# Mutating a minibinder against a phage family protein

Target, a phage family protein (possibly a single domain of it): MSNTEQQIEKEIQDKGLNAPRLTPDYIDSKIHAIRYLTGDVSPAFANEDYFSTADKSTPCLTICILTLENGFTVTGESACASPENFDKIIGQKIAYENARNKIWQLEGYLLKEKLYNA

Starting minibinder, 90 residues: RSKAEFKAFFSSALDPELAELLAEAFAAAEDAPDEDGPFGGDFSEEELREFLEKFAADSTLKSMTRLMLKNGQMSPEDIKELFRSVLAMV

Predicted structure:
């Protein structure tokens, strides 16, 4: 997905298509901070035995929280079918992409409104 | 490997900011005690080359890693996990 975004941008520049549009760099410039949470985190997690029992059947959930430069927040999530196949980085990557896609939607709407009212 | 050596390596495929951030993180990770054993302590040159090829080609990994590194959110263990996970990607 993101690699495809870079290839599309190169083609746009090569073809001289300069109408107003969003770019991956513009979207990324909107992101101020990132946080990740797992679905097995509990406020009472100081007891390892408690979490150890819950983890045997807990889905592998990753939640990404992006705070934008204007203070707005978006979230994205990923889940794997089996804990045995869980990969922290892959879960984070998917959750991040899902959160980032919401920024594209928000900025796309704003651009459409700007052009409509221009 | 020093931070400068890592920076020269990463700069071959990454923008200057990300190359600097990764170089500092990888140097710190290589100096950290190796508790995982099979990893062998130092990052192998061949694996680093494969990592950079896969990492540089993935804009999502670059963007999220940049944010985490800028915020001081990646420990030596997180860097080792990133390294192994990227090498395991198809």
């Amino acid at each position: 997905m993101s690699n495809t975004e870079q290839q599309i941008e190169k083609e746009i520049q090569d073809k001289g298509l300069n109408a107003p549009r969003l770019t991956p760099d513009y979207i990324d410039s909107k992101i101020h901070a990132i946080r990740y949470l797992t679905g097995d985190v509990s406020p009472a997690f100081a007891n390892e035995d408690y979490f150890s029992t819950a983890d045997k059947s807990t889905p592998c959930l990753t939640i990404c929280i992006l705070t934008l430069e204007n203070g707005f927040t978006v979230t994205g999530e990923s889940a794997c079918a089996s804990p045995e196949n869980f990969d922290k980085i892959i879960g984070q990557k998917i959750a991040y992409e899902n959160a980032r896609n919401k920024i594209w939607q928000l900025e796309g709407y704003l651009l459409k409104e700007k052009l409509y009212n221009a | 490997r020093s931070k400068a050596e890592f920076k020269a390596f990463f700069s071959s495929a990454l923008d200057p900011e990300l190359a600097e951030l990764l170089a500092e993180a990888f140097a710190a990770a290589e100096d950290a005690p190796d508790e995982d054993g099979p990893f062998g302590g130092d990052f192998s040159e061949e694996e680093l080359r494969e990592f950079l090829e896969k990492f540089a080609a993935d804009s999502t990994l670059k963007s999220m890693t940049r944010l985490m590194l800028k915020n001081g959110q990646m420990s030596p263990e997180d860097i080792k996990e990133l390294f192994r996970s990227v090498l395991a990607m198809v």

The site centers on a target helix carrying Lys88, Ile89, Ile90, Gln92, Lys93, Tyr96 and Glu97, preceded by Asp87 in a loop. It also takes in Asp28, Ile31 and a strand spanning His32 to Tyr36. The binder meets it with helices 4 and 5 and nearby loops. Below, target residues are labeled as such, and all others belong to the binder.

All structures and outcomes here are computed, and none has been measured. Each mutant is compared with the parent sequence, meaning the best design up to that point.

## 1. Lys7Arg/Ala57Leu/Asn71Gln

This mutant is predicted to bind more tightly and becomes the parent sequence. In helix 4, Asn71 only grazes the target strand, whereas the longer Gln71 rests against target Ala33 and hydrogen-bonds to the backbone of target Ile34. Positions 7 and 57 make no lasting contact, so Gln71 is the likeliest contributor, though it is not tested alone.

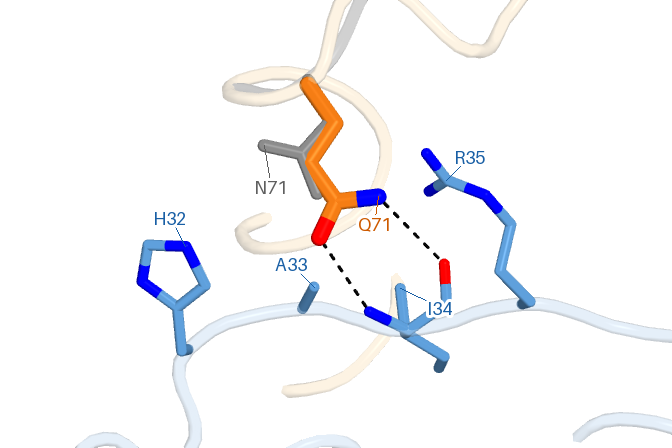
Asn71Gln beside target His32, Ala33, Ile34 and Arg35, with the old side chain gray, the new one orange and target residues blue. These views use one predicted model apiece and draw its polar contacts as dashes; the description keeps to bonds found in a majority of the models.

## 2. Thr60Val

Predicted affinity increases, and the mutation is kept. Both side chains lie against target Lys93, Tyr96 and Glu97 from helix 4, but valine gives up the hydrogen bond to target Glu97. A methyl group may suit the surrounding ring and hydrocarbon stems better than a hydroxyl. Elsewhere, Met89 gains contact with target Ile90 and Leu67 leaves target Tyr96.

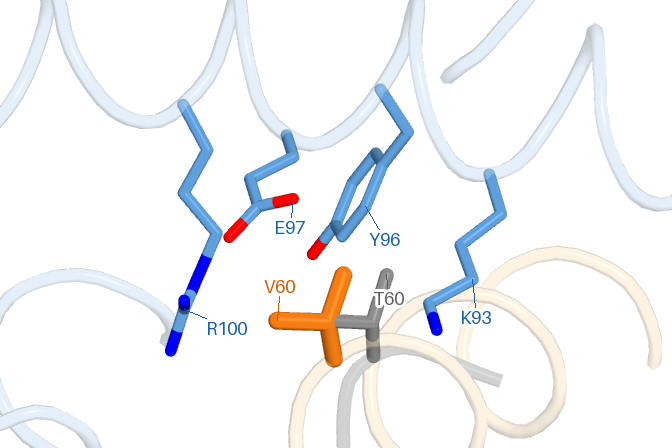
Thr60Val with target Lys93, Tyr96, Glu97 and Arg100.

## 3. Leu67Ile/Gln73Glu/Glu81Tyr

The mutant ranks worse and is dropped. Ile67 in helix 4 touches more of the target than leucine does, while loop residue 73 trades a hydrogen bond to the target Ile34 backbone for a salt bridge with target Arg35. In helix 5, Tyr81 leaves target Lys88 and only brushes target Ile89. Met89 also loses target Ile90. The losses may outweigh the gains, but no single cause can be assigned.

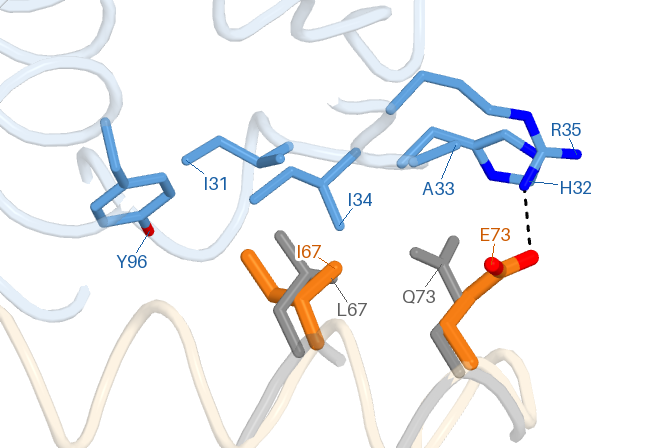
Leu67Ile/Gln73Glu with target Ile31 to Arg35 and Tyr96.

## 4. Leu82Asn

This mutation is predicted to destabilize the complex and is not kept. Asn82 in helix 5 still meets target Ile89, but a polar amide is probably a poor partner for that hydrocarbon side chain. Leu61 also loses target Lys93, and Met89 loses target Ile90.

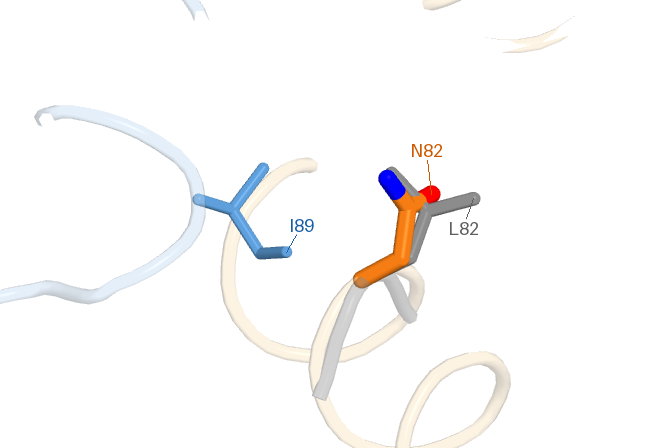
Leu82Asn next to target Ile89.

## 5. Val60Thr/Gln71Glu/Ile79Leu

Predicted affinity decreases, so the parent sequence stands. Thr60 restores the hydrogen bond to target Glu97 but undoes the favorable change of mutant 2. Glu71 stays against target Ala33 yet loses the backbone hydrogen bonds to target His32 and Ile34, plausibly because a carboxylate has no hydrogen to donate. Position 79 in helix 5 stays out of contact.

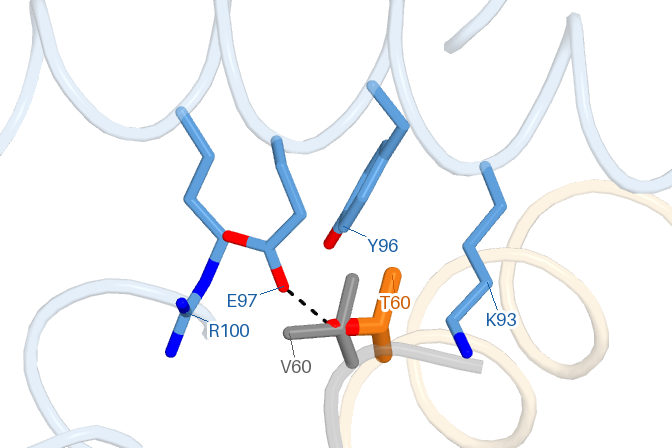
Val60Thr with target Lys93, Tyr96, Glu97 and Arg100.

## 6. Asp58Pro/Gln71Met/Ser85Thr

This combination ranks far worse and is discarded. The mutant cannot be placed reliably on the target, so its contacts are unknown. In the parent sequence, loop residue Asp58 pairs with target Lys93, Gln71 bonds to the target strand, and Ser85 in helix 5 bonds to target Asp87. Proline and methionine cannot reproduce those polar interactions, which may explain the drop.

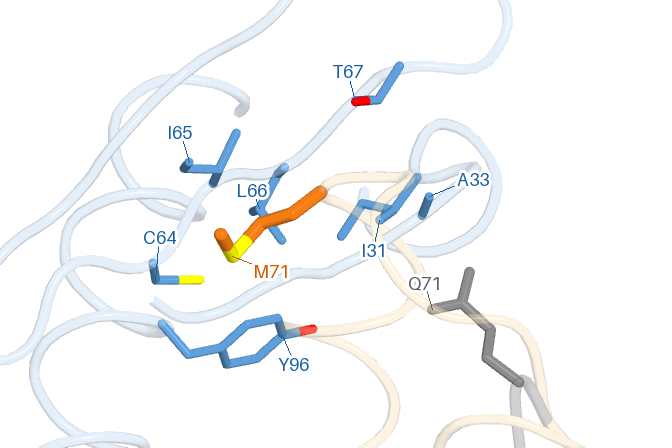
Gln71Met laid onto the parent's pose, near target Ile31, Ala33, Cys64 to Thr67 and Tyr96.

## 7. Glu77Asp

Predicted affinity is essentially unchanged, and Glu77 stays. Neither acid makes lasting contact with the target from this helix 5 position, and the charge is conserved.

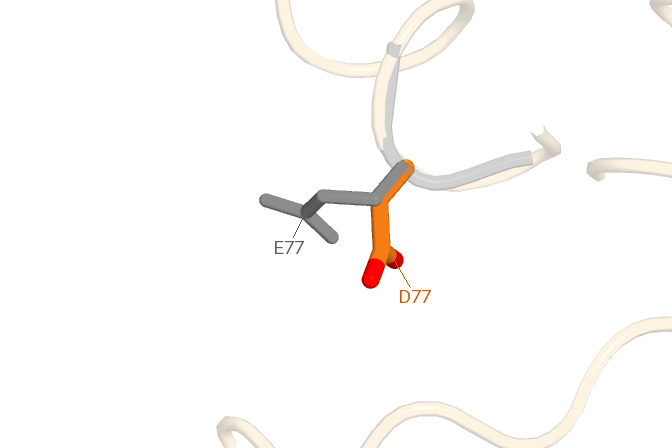
Glu77Asp, with no target residue near enough to draw.

## 8. Leu67Tyr/Asp78Ser/Glu81Asn

The mutant is predicted to bind far more weakly and is set aside. With no dependable model of its complex, the explanation is tentative. Tyrosine may be too bulky where Leu67 meets target Ile31 and Ile34. Helix 5 also loses the acids beside target Lys88, including its salt-bridge partner Asp78.

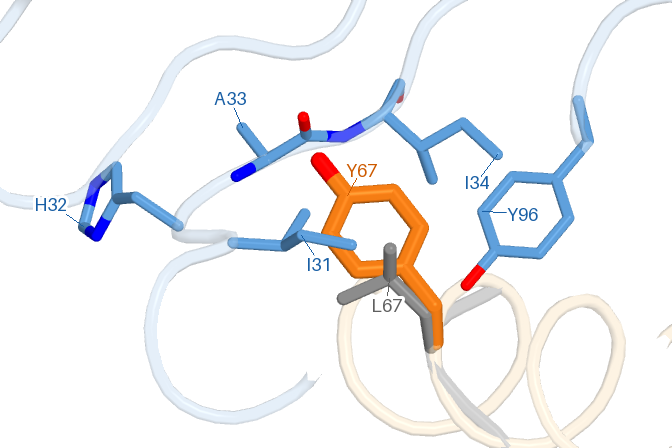
Leu67Tyr laid onto the parent's pose, with target Ile31 to Ile34 and Tyr96.

## 9. Ser63Thr/Leu67Lys/Glu81Ile

Predicted affinity decreases sharply, and none of these mutations is kept. Ser63 in helix 4 hydrogen-bonds to target Asp28 and Tyr96, whereas Thr63 merely rests against that aspartate. Lys67 reaches the backbone of target Ile31 but loses target Ile34, bringing a charge to a nonpolar patch. Ile81 retains contact with target Lys88, so the helix 4 changes seem the likelier causes.

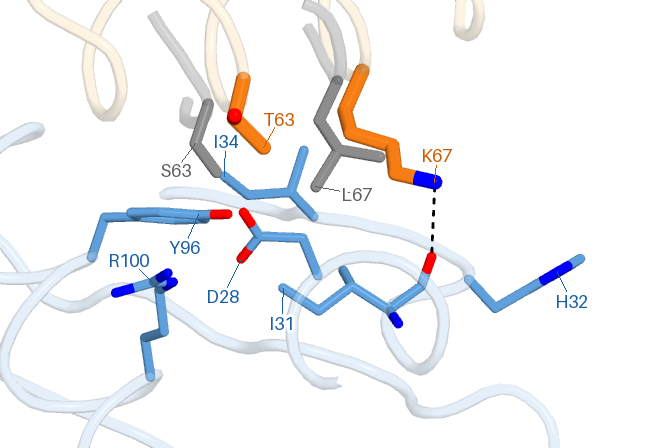
Ser63Thr/Leu67Lys with target Asp28, Ile31, His32, Ile34, Tyr96 and Arg100.

## 10. Val60Trp/Gln71Trp/Ser85Arg

Together these are predicted to destabilize the complex greatly, and they are dropped. No trustworthy binding arrangement emerges. Each mutation enlarges a residue already touching the target, so crowding is a reasonable guess, along with loss of the Gln71 amide that bonds to the target strand.

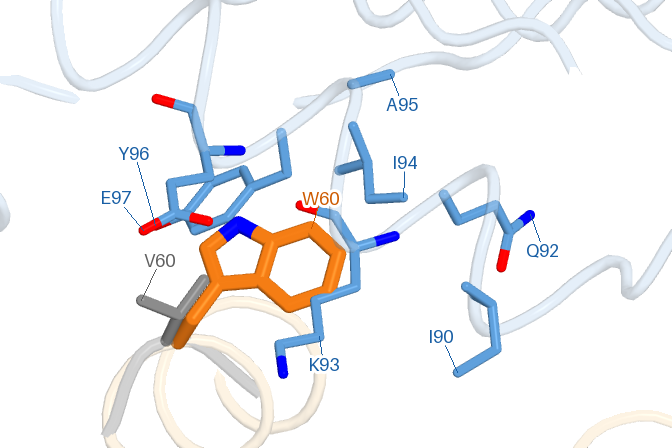
Val60Trp laid onto the parent's pose, with target Ile90 and Gln92 to Glu97.

## 11. Glu81Ser

This mutant ranks about the same, leaving the parent sequence in place. Ser81 touches target Ile89 where glutamate touches target Lys88. The acid appears dispensable, which suggests that its loss alone does not explain mutants 3, 8 and 9.

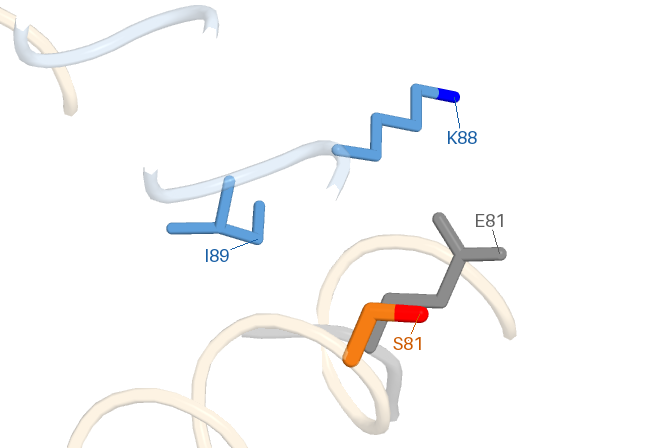
Glu81Ser with target Lys88 and Ile89.

## 12. Thr65Val/Lys70Arg/Gln73Ser

These mutations are predicted to stabilize the complex, and all enter the parent sequence. Positions 65 and 70 in helix 4 have no persistent target contact before or after, and Ser73 gives up the hydrogen bond to the target Ile34 backbone. Glu81 gains target Ile89, while Gln71 loses target Ala33. The contacts do not explain the improvement.

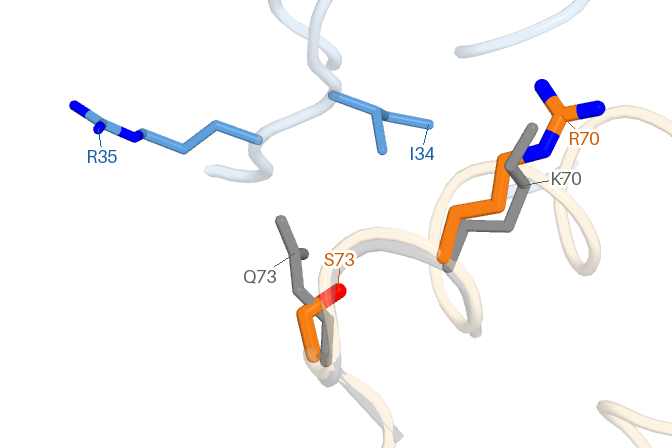
Lys70Arg/Gln73Ser with target Ile34 and Arg35.

## 13. Ser63Lys/Leu67Arg/Gln71Leu

The mutant ranks far worse than the new parent sequence and is discarded. Its position on the target is uncertain. Long cationic side chains probably fit poorly where Ser63 bonds to target Tyr96 and Leu67 covers target Ile31 and Ile34. Leucine's side chain also cannot replace the Gln71 hydrogen bond.

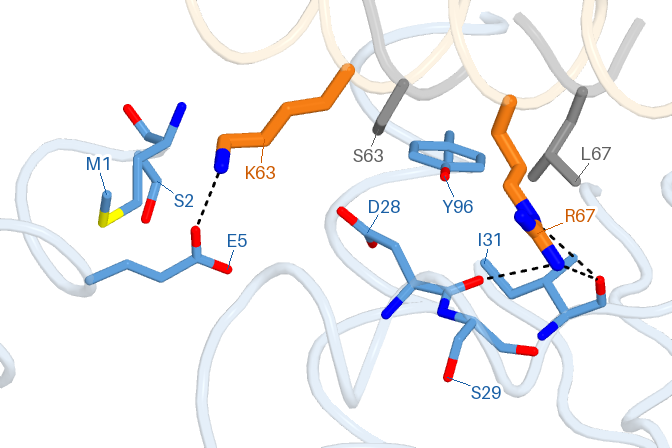
Ser63Lys/Leu67Arg laid onto the parent's pose, with target residues including Asp28, Ser29, Ile31 and Tyr96.

## 14. Asp58Met

This single mutant is predicted to bind far more weakly, so Asp58 stays. The loop's salt bridge to target Lys93 disappears, methionine finds no lasting partner, and Ser63 loses its hydrogen bond to target Tyr96. The charge pair probably anchors this end of helix 4.

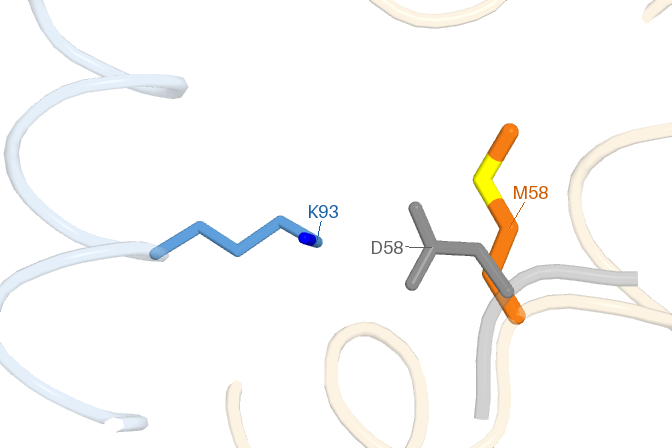
Asp58Met beside target Lys93.

## 15. Asp58Asn/Leu61Ile/Ser63Ala

Predicted affinity decreases steeply, and the parent sequence is retained. Neutral Asn58 only skims target Lys93, although Ile61 in helix 4 preserves leucine's contact with it. Ala63 still touches target Tyr96 but lacks the hydroxyl to bond with it. The result fits a need for negative charge at 58, though the other mutations may contribute.

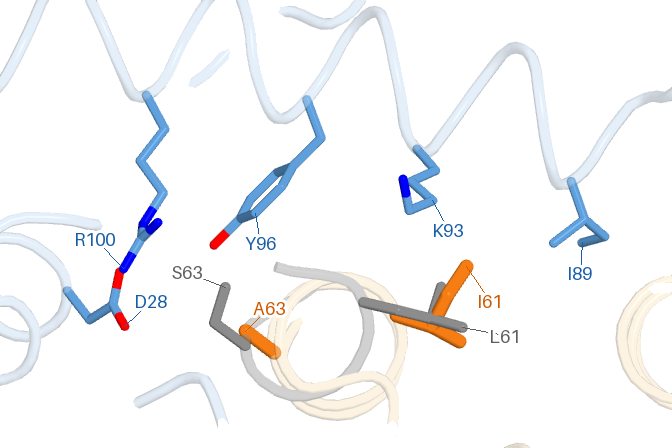
Leu61Ile/Ser63Ala with target Asp28, Ile89, Lys93, Tyr96 and Arg100.

## 16. Leu61Phe/Met64Ile/Glu81Arg

This set is predicted to destabilize the complex severely and is not kept. Phe61 adds contact with target Ile89, but the shorter, branched Ile64 in helix 4 no longer reaches target Gln92. Arg81 puts a positive charge near target Lys88, where repulsion is likely. Ser63 also loses its packing against target Tyr96, and Met89 leaves target Ile90. These effects cannot be separated.

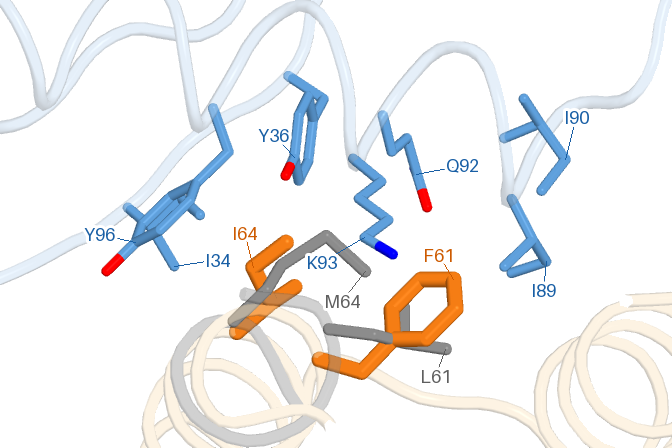
Leu61Phe/Met64Ile with target Ile34, Tyr36, Ile89, Ile90, Gln92, Lys93 and Tyr96.

## 17. Ser85Phe

The mutant ranks worse, and Ser85 stays. Phenylalanine lies against target Ile89 and Ile90 but forfeits the hydrogen bond to target Asp87. Leu82 and Met89 lose their own contacts with those isoleucines, so the ring seems to displace existing packing.

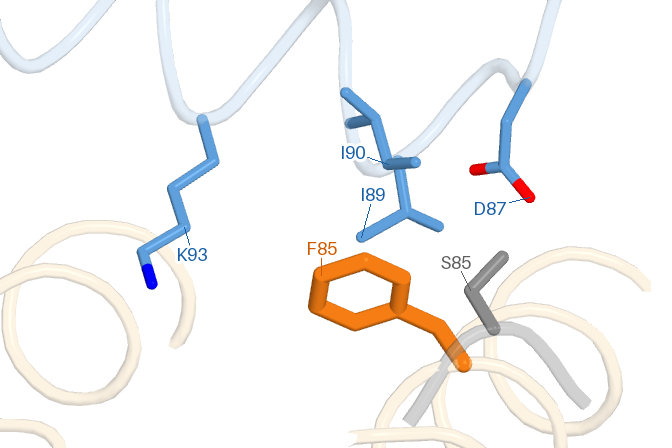
Ser85Phe with target Asp87, Ile89, Ile90 and Lys93.

## The final design and what the target wants

The best design combines mutants 1, 2 and 12, giving Lys7Arg/Ala57Leu/Thr60Val/Thr65Val/Lys70Arg/Asn71Gln/Gln73Ser. It ranks far better than the start, and its interface is predicted with confidence.

Final sequence: RSKAEFRAFFSSALDPELAELLAEAFAAAEDAPDEDGPFGGDFSEEELREFLEKFALDSVLKSMVRLMLRQGSMSPEDIKELFRSVLAMV

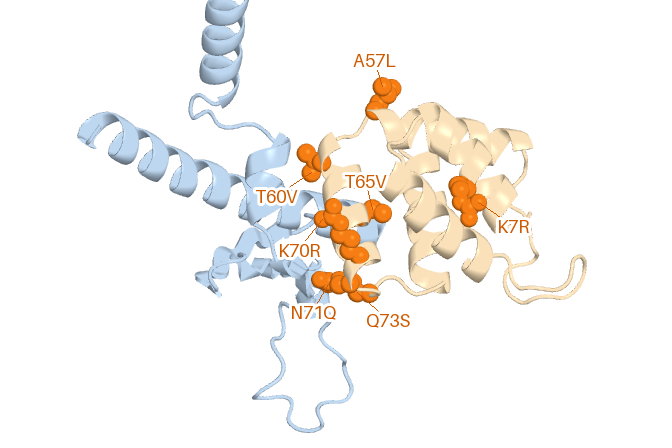
The final complex, with the target pale blue, the binder pale orange and side chains that differ from the start as orange spheres.

The predictions favor moderately sized nonpolar side chains bordered by well-placed polar ones. Single mutants give the clearest preferences: aspartate at 58 to pair with target Lys93, valine over threonine at 60 against the target helix, leucine at 82 against target Ile89, and a small serine at 85 to bond with target Asp87.

Combined mutants suggest keeping Gln71 for the backbone of target Ile34, Ser63 for target Tyr96, Leu67 for target Ile31 and Ile34, Met64 along the target helix, and Asp78 opposite target Lys88. Leu61, Met68 and Met89 complete the modeled nonpolar surface, while position 77 tolerates aspartate and position 81 serine.

The predictions disfavor removing the charge at 58, a polar amide at 82 and a bulky ring at 85. Less certainly, they disfavor positive charge at 63, 67 or 81, large aromatics at 60, 67 or 71, and loss of the amide at 71.